# Designing a minibinder against DsrE

The target was the bacterial sulfur reduction protein DsrE.

Target sequence: MAKKKILSVLSHTEYGNLEDSDIGLFASAFAPVAGSQVTILLAGDAVNYGVRGQEGTGIEIAGGKVQPGFLIETDIRSVQQANIPVYAFTEDLAERGIEASELVEGIETISRKEYGRFVDRFDTVWNW

Starting minibinder: DEAFFDAVLDLLDALNDLKNAIYDPYSSRRELRRRKRELRRSFRDFRRAYRELRRSDPDEAAKYREIARRLVQMYRRAMAAANQ

Structure prediction before any mutation:
């Protein structure tokens, strides 16, 4: 079975505020279980998911349940431990006053100017 | 087991396609109808695959019960949004 390379862009909610971010992380964490290769790109308000030390509510990740009260960065660390690379747009971080040094270690940054070349590496793009 | 995973990936693809069509101001009514039909088909295939997993390997299927419930919720919400 050929591995599908998926770029999963997390940026905003369409059906409701909190559940859309939950859904994007769920889909991103599940796809490798099914044999796909996944890369996460944090865009817009979702770049806040990458900031260290934030307290948040629990988030359910595919294959398991994150206990309530875990830090939001724990969810990002969990997907990184599953070999899912995480990127964030440089410009979106800057718009929100977030320095790269504030991000969970291992999160790469990429300019929106590079997006077209970046997306060419993948077979499909999900937007959540 | 592989059939179930493939059906879930197809469903997620169709959910994402419909979501994007709903919120793209340039999407035609024809495109929206096409994405709705594709999502319905993917959902039927997912339900069939999960029923087959429950029959053939009930312990494995139980591991994905909450996942399956959430996918039903995502499907219902996407269709509700598309019909408004």
């Amino acid at each position: 079975m050929a591995k599908k390379k998926i770029l999963s862009v997390l940026s905003h909610t369409e059906y409701g505020n909190l559940e859309d971010s939950d859904i994007g992380l769920f889909a991103s964490a599940f796809a490798p279980v099914a044999g796909s290769q996944v890369t996460i790109l944090l865009a817009g308000d979702a770049v806040n998911y990458g900031v260290r030390g934030q307290e948040g509510t629990g988030i359910e990740i595919a294959g398991g349940k994150v206990q309530p009260g875990f830090l939001i960065e724990t969810d990002i660390r969990s997907v990184q431990q599953a070999n899912i690379p995480v990127y964030a747009f440089t410009e979106d971080l800057a718009e929100r006053g977030i320095e790269a040094s504030e991000l969970v270690e291992g999160i790469e940054t990429i300019s929106r100017k590079e997006y077209g070349r970046f997306v060419d590496r993948f077979d499909t793009v999900w937007n959540w | 087991d592989e059939a179930f995973f493939d059906a879930v990936l197809d469903l997620l693809d169709a959910l994402n396609d419909l979501k994007n069509a709903i919120y793209d101001p340039y999407s035609s009514r024809r495109e929206l109808r096409r994405r709705k039909r594709e999502l319905r088909r993917s959902f039927r295939d997912f339900r069939r695959a999960y029923r087959e997993l429950r029959r053939s390997d009930p312990d494995e299927a139980a591991k994905y019960r909450e996942i399956a419930r959430r996918l039903v919720q995502m499907y219902r919400r996407a269709m509700a949004a598309a019909n408004q």

Every structure and binding outcome here was predicted by computation rather than measured.

## Design 1: L12W/L15I/R70L

Relative to the starting binder, L12W/L15I/R70L sharply lowered predicted affinity, and the complex could not be modelled with confidence. The binder's Leu12, in helix 1, had rested against target Ala27 and Trp126, while Leu15 and Arg70 had no stable contacts. Tryptophan may have been too bulky for that space, though it was not tested alone.

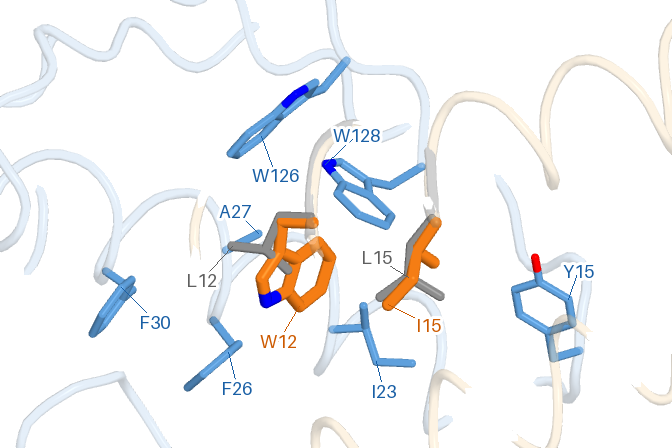
L12W and L15I overlaid on the earlier pose near target Ala27, Trp126 and Trp128, with old side chains gray, new ones orange and target residues blue. The close-ups each come from a single predicted structure, whose polar contacts are dashed; some don't hold up in repeat predictions, and the text doesn't count them.

## Design 2: E2D/K19Y/R70M

E2D/K19Y/R70M gave a tighter predicted binder than the starting design and became the current lead. In helix 1, Lys19 had touched target Trp128, and Tyr19 also reached Ile23. In helix 3, Met70 met target Phe26 and Phe30, where Arg70 had made no lasting contact. Position 2 stayed off the interface.

The pose shifted, bringing the binder's Met74 against target Ala27 and Phe30. Broader hydrophobic coverage plausibly helped, but no single substitution could be credited.

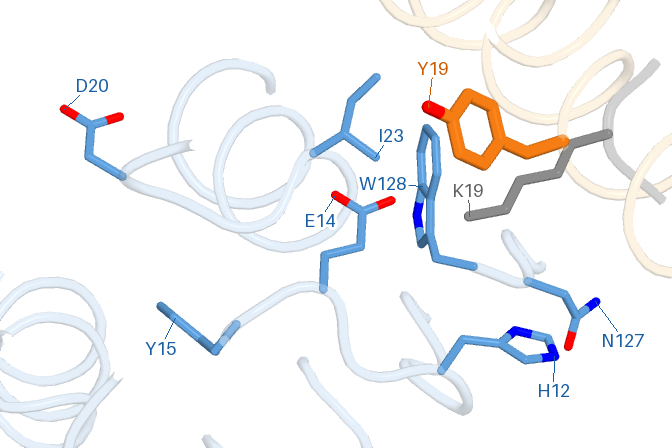
K19Y with target Tyr15, Ile23 and Trp128.

## Design 3: L12V/M74F/R77Y

The prediction for L12V/M74F/R77Y was a steep decline from the current lead, with no reliable binding pose. Leu12 had contacted target Ala27, Ala31 and Trp126, and Met74 had lain against Ile23, Phe26, Ala27 and Phe30. Arg77 had formed a salt bridge with target Glu14. A shorter valine or a rigid phenylalanine could have spoiled the hydrophobic fit, and tyrosine removed the charge.

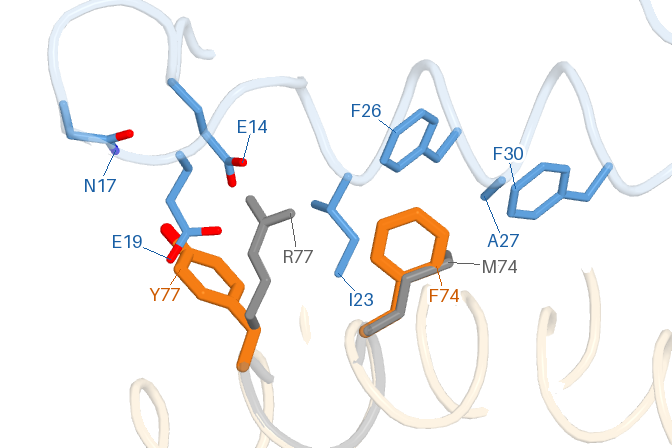
M74F and R77Y overlaid on the earlier pose, with target Glu14, Ile23, Phe26 and Phe30.

## Design 4: F46T/K63E

Taking on F46T/K63E left predicted binding about the same, so the current lead stayed. Neither position 46 in helix 2 nor position 63 in helix 3 engaged the target before or after, which probably explained the tolerance. The binder's Val8 lost touch with target Ala34 at no evident cost.

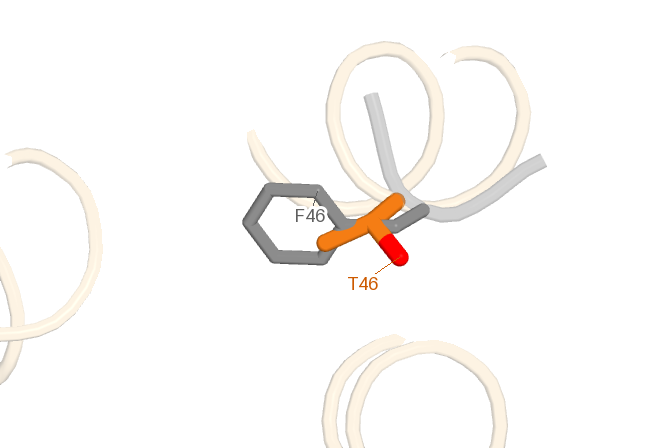
F46T, with no target residue close enough to be drawn.

## Design 5: N16M

Against the current lead, N16M greatly reduced predicted affinity. The binder's Asn16 had nestled against target Trp126 and Trp128 while hydrogen bonding to the backbone of Asn127, all in a strand. Methionine kept the tryptophan contacts but could not make that bond. The pose moved, and the salt bridge from binder Asp13 to target Lys4 disappeared, suggesting that Asn16 helped position helix 1.

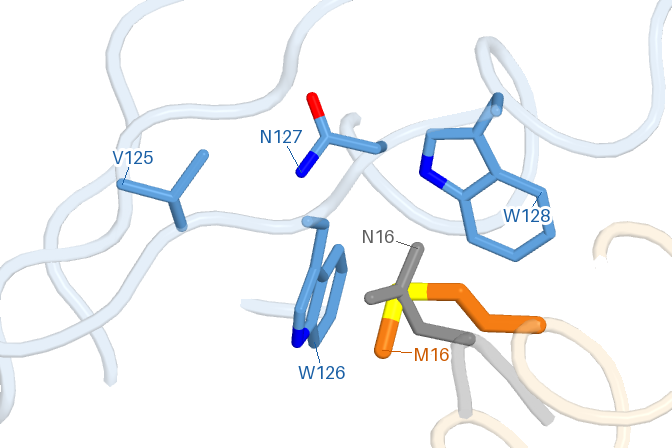
N16M beside target Trp126, Asn127 and Trp128.

## Design 6: F5Y/L9M/Y23G

With F5Y/L9M/Y23G, the binder was predicted to hold the target more loosely than the current lead. Tyr5 kept phenylalanine's contact with target Ala34, and Met9 added Trp126 to leucine's partners, Ala31 and Ala34. Gly23 lost the contact that tyrosine had made with target His12, and the pose shifted. Glycine may also have destabilized helix 1, though its effect was not isolated.

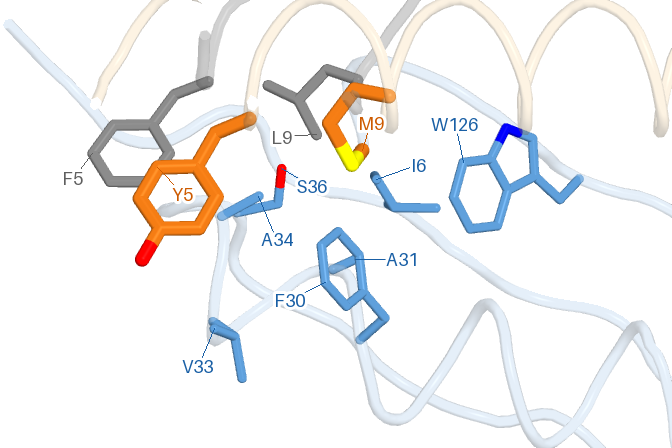
F5Y and L9M near target Ala31, Ala34 and Trp126.

## Design 7: Y19P

For Y19P, the computed affinity fell below that of the current lead. The binder's Tyr19 had bridged target Ile23 and Trp128, whereas proline touched only Tyr15 in a shifted pose. Both the missing aromatic surface and proline's tendency to break helices probably contributed.

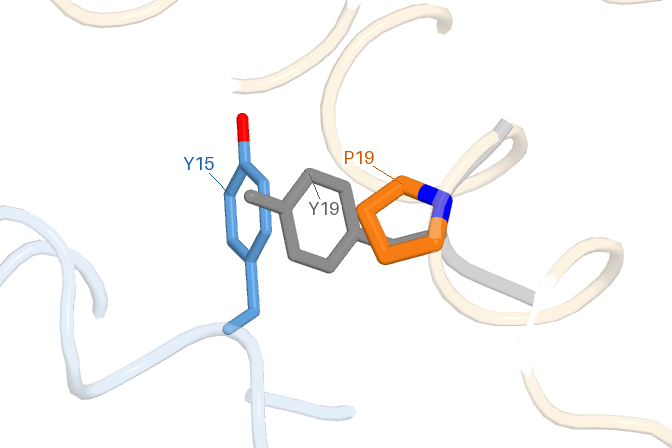
Y19P near target Tyr15, with the old binder laid onto the new pose.

## Design 8: R77Q

Adopting R77Q improved predicted binding, and this design became the current lead. In helix 3, Arg77 had made a salt bridge with target Glu14, a contact with Glu19 and a hydrogen bond to the Ser21 backbone. Gln77 merely grazed target Gly16, Asn17, Leu18 and Ile23.

The binder resettled, however, with Tyr19 and Tyr23 against target Tyr15 and Leu71 against Phe30. The smaller, neutral side chain may have allowed packing worth more than the lost polar bonds.

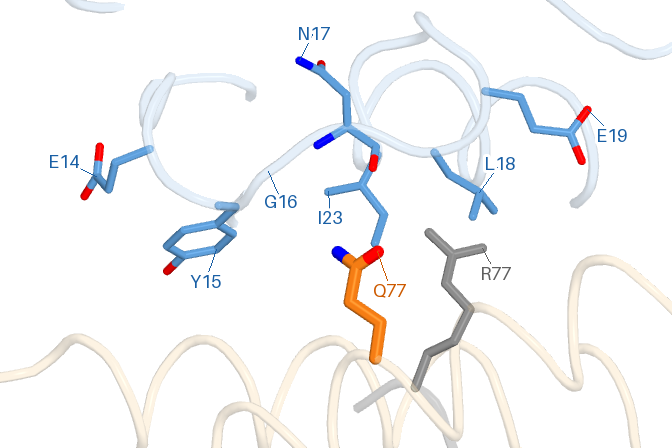
R77Q near target Glu14, Asn17, Leu18 and Glu19.

## Design 9: N16Q/K63G/Q73L

With the current lead as the baseline, N16Q/K63G/Q73L lowered predicted affinity substantially. Gln16 retained asparagine's tryptophan contacts and its bond to the target Asn127 backbone. Position 63 remained out of contact, and Leu73 lost glutamine's faint touch on target Leu18 and Glu19.

The pose shifted, pulling the binder's Tyr19 and Tyr23 off target Tyr15. Glutamine's extra length may have displaced helix 1, or glycine may have weakened helix 3. Either way, keeping the hydrogen bond was not enough.

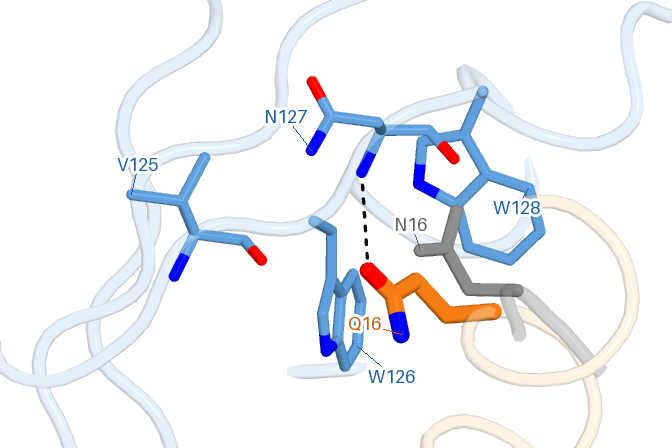
N16Q alongside target Trp126, Asn127 and Trp128.

## Design 10: N16F

N16F produced a far looser predicted binder than the current lead, with no dependable pose. An aromatic ring might seem a natural partner for target Trp126 and Trp128. But phenylalanine could not replace Asn16's hydrogen bond to the target backbone, and it was probably too large for the site.

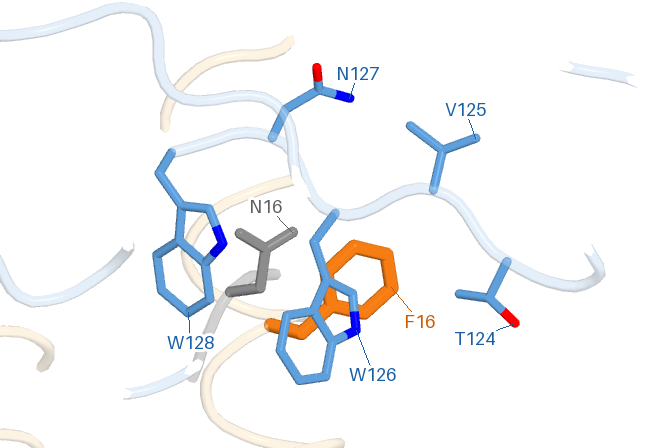
N16F with the target segment from Thr124 to Trp128.

## Design 11: L15A/N16D/Y23P

The computed verdict on L15A/N16D/Y23P was a large drop from the current lead, and the binder's placement was uncertain. Leu15 had only brushed target Trp128, while Tyr23 had leaned on Tyr15. Aspartate matched Asn16 in size but lacked its hydrogen-bond donor and put a charge beside the target's tryptophans. Proline at 23 could also have distorted helix 1, so the cause remained open.

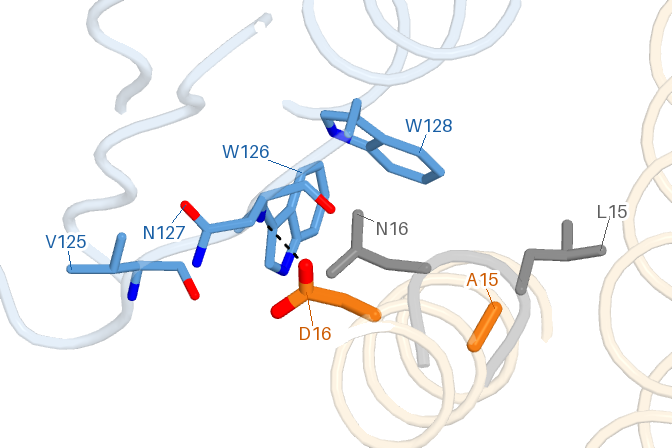
L15A and N16D near target Trp126, Asn127 and Trp128.

## Design 12: L12I/N20H/I67N

Introducing L12I/N20H/I67N caused a major loss of predicted binding compared with the current lead. Ile12 kept target Ala27 and Trp126 but traded Phe30 for Trp128. His20 still touched target Asn127, without Asn20's hydrogen bonds to that residue's backbone and to Tyr15. Asn67 kept target Phe30 but lost Val33 and Val66, placing a polar group on a greasy surface. Any of these could have hurt.

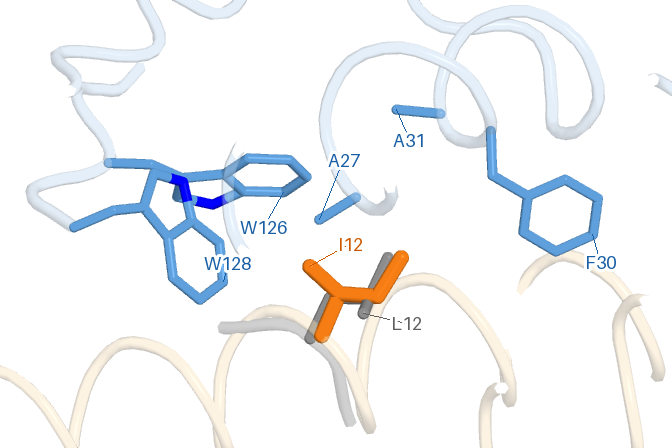
L12I among target Ala27, Phe30, Trp126 and Trp128.

## Design 13: L15Y/E66Q

Compared with the current lead, L15Y/E66Q weakened predicted affinity. Where Leu15 had skimmed target Trp128, tyrosine sat against both Trp128 and Ile23. Position 66 made no contact in either form. As the pose moved, the binder's Tyr19 lost target Ile23, and Met70 and Leu71 lost Phe30. The new ring may have gained its contacts at the expense of more useful ones.

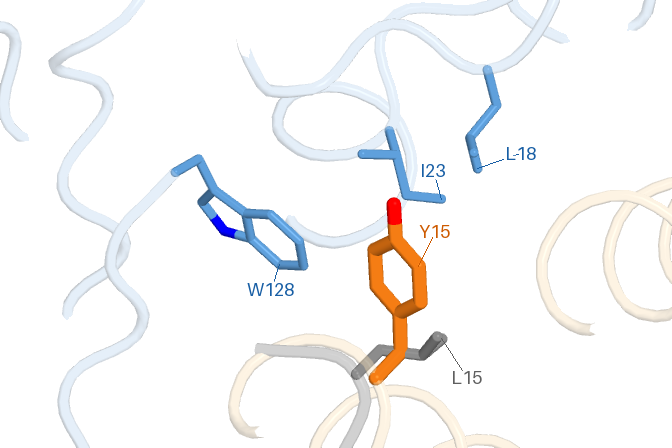
L15Y with target Leu18, Ile23 and Trp128.

## Design 14: L15Q/Y19R/E60N

The L15Q/Y19R/E60N binder was modelled as less tight than the current lead. Gln15, like leucine, hardly reached target Trp128, and position 60 stayed clear of the target. Arg19 kept Trp128 and exchanged tyrosine's contacts with target Tyr15 and Ile23 for a hydrogen bond to His12 and a salt bridge with Glu14.

In the shifted pose, the binder's Asn20 lost its bond to the target backbone and Met70 left target Phe30. The new polar links apparently did not make up for these losses.

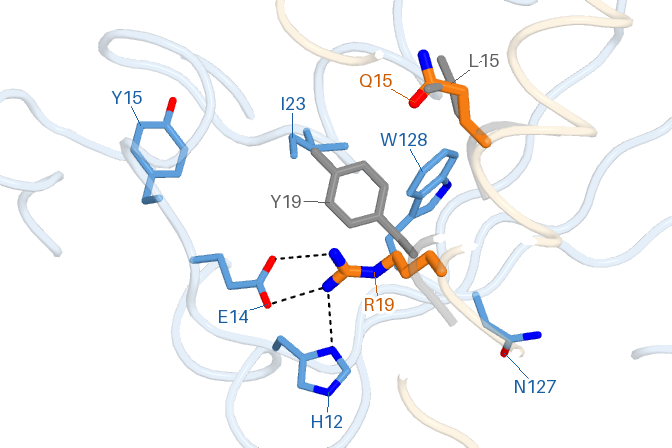
Y19R and L15Q near target His12, Glu14, Ile23 and Trp128.

## Design 15: Q73K

For Q73K, the affinity prediction was an improvement, making this design the current lead. Gln73 in helix 3 had made only glancing contact with target Leu18 and Glu19. Lysine formed a salt bridge with Glu19, which sits in a loop. The likely benefit was a charge pair added without disturbing the rest of the interface.

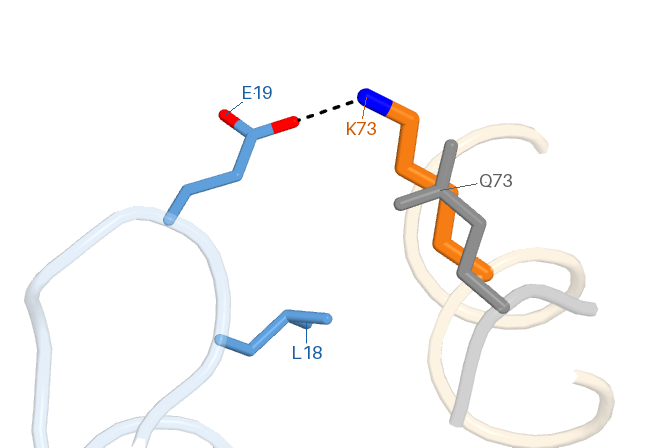
Q73K beside target Leu18 and Glu19.

## Design 16: M70R

Restoring the original arginine through M70R brought a large loss of predicted binding relative to the current lead. Met70 had contacted target Leu18, Glu19, Phe26 and Phe30, and Arg70 kept only the phenylalanines. Elsewhere, the binder's Tyr19 and Asn20 lost target Tyr15, and Tyr23 lost Glu14. In this setting, arginine seemed to fit less well than methionine.

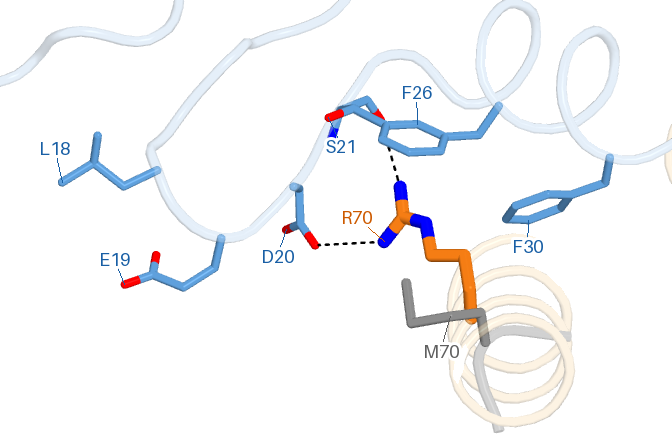
M70R with target Leu18, Glu19, Phe26 and Phe30.

## Design 17: I67M/M70R

Set against the current lead, I67M/M70R raised predicted affinity, and both substitutions were kept. Met67 touched target Phe30 and Val33, as isoleucine had, and the binder's Leu12 gained contact with Phe30. Arg70 again kept the target's phenylalanines, with the same losses as in design 16.

Only I67M separated those two designs, so it accounted for the reversal, though it was never tested with Met70. Flexible methionine may have let the binder settle better around target Phe30, but such similar contacts did not explain so large a swing.

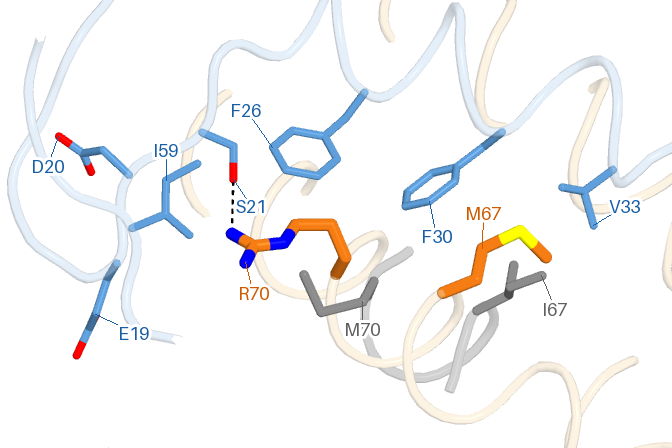
I67M and M70R near target Phe26, Phe30 and Val33.

## The final design

Design 17 was the best overall and was predicted to bind far better than the starting binder, with a confidently modelled interface. It carried E2D/K19Y/I67M/Q73K/R77Q, while position 70 had returned to arginine.

Final sequence: DDAFFDAVLDLLDALNDLYNAIYDPYSSRRELRRRKRELRRSFRDFRRAYRELRRSDPDEAAKYREMARRLVKMYRQAMAAANQ

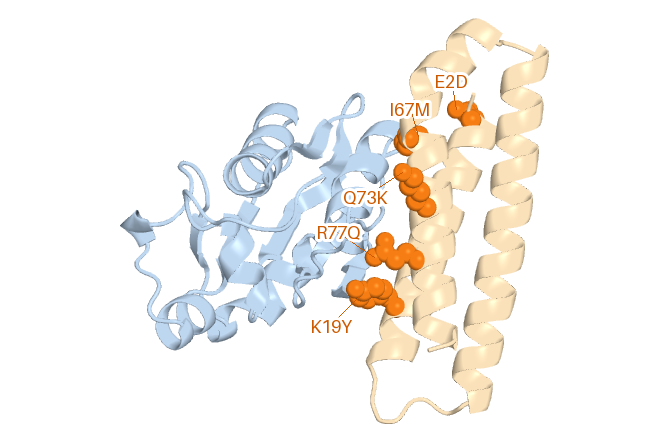
The final complex, with the target pale blue, the binder pale orange and side chains that differ from the start as orange spheres.

## What DsrE wants from a binder

The predictions favored hydrophobic coverage of the target's helical surface from Ile23 to Ala34. Binder helix 1 supplied Phe5, Val8, Leu9, Leu12 and Tyr19, and helix 3 supplied Tyr64, Met67, Leu71 and Met74. Leucine looked safest at 12, although its replacements were only tested in combinations, and tyrosine was the best option tried at 19. Arg70 lay against the target's phenylalanines but was favored over methionine only when paired with Met67.

At the target's strand, the predictions favored a small, neutral amide at binder position 16, fitting against Trp126 and Trp128 and bonding to the Asn127 backbone. Every design that replaced Asn16 fared far worse. Nearby, the binder's Asp13 paired with target Lys4 and hydrogen bonded to Trp126. In helix 3, lysine was preferred at 73, where it could reach target Glu19, and glutamine was preferred over arginine at 77.

The predictions argued against proline or glycine in the contacting helices, extra bulk at 12, 15 or 16, and polar side chains at 67, though much of that evidence came from combined substitutions. Above all, they discouraged gaining a local contact at the cost of the packing around target Ile23 and Phe30.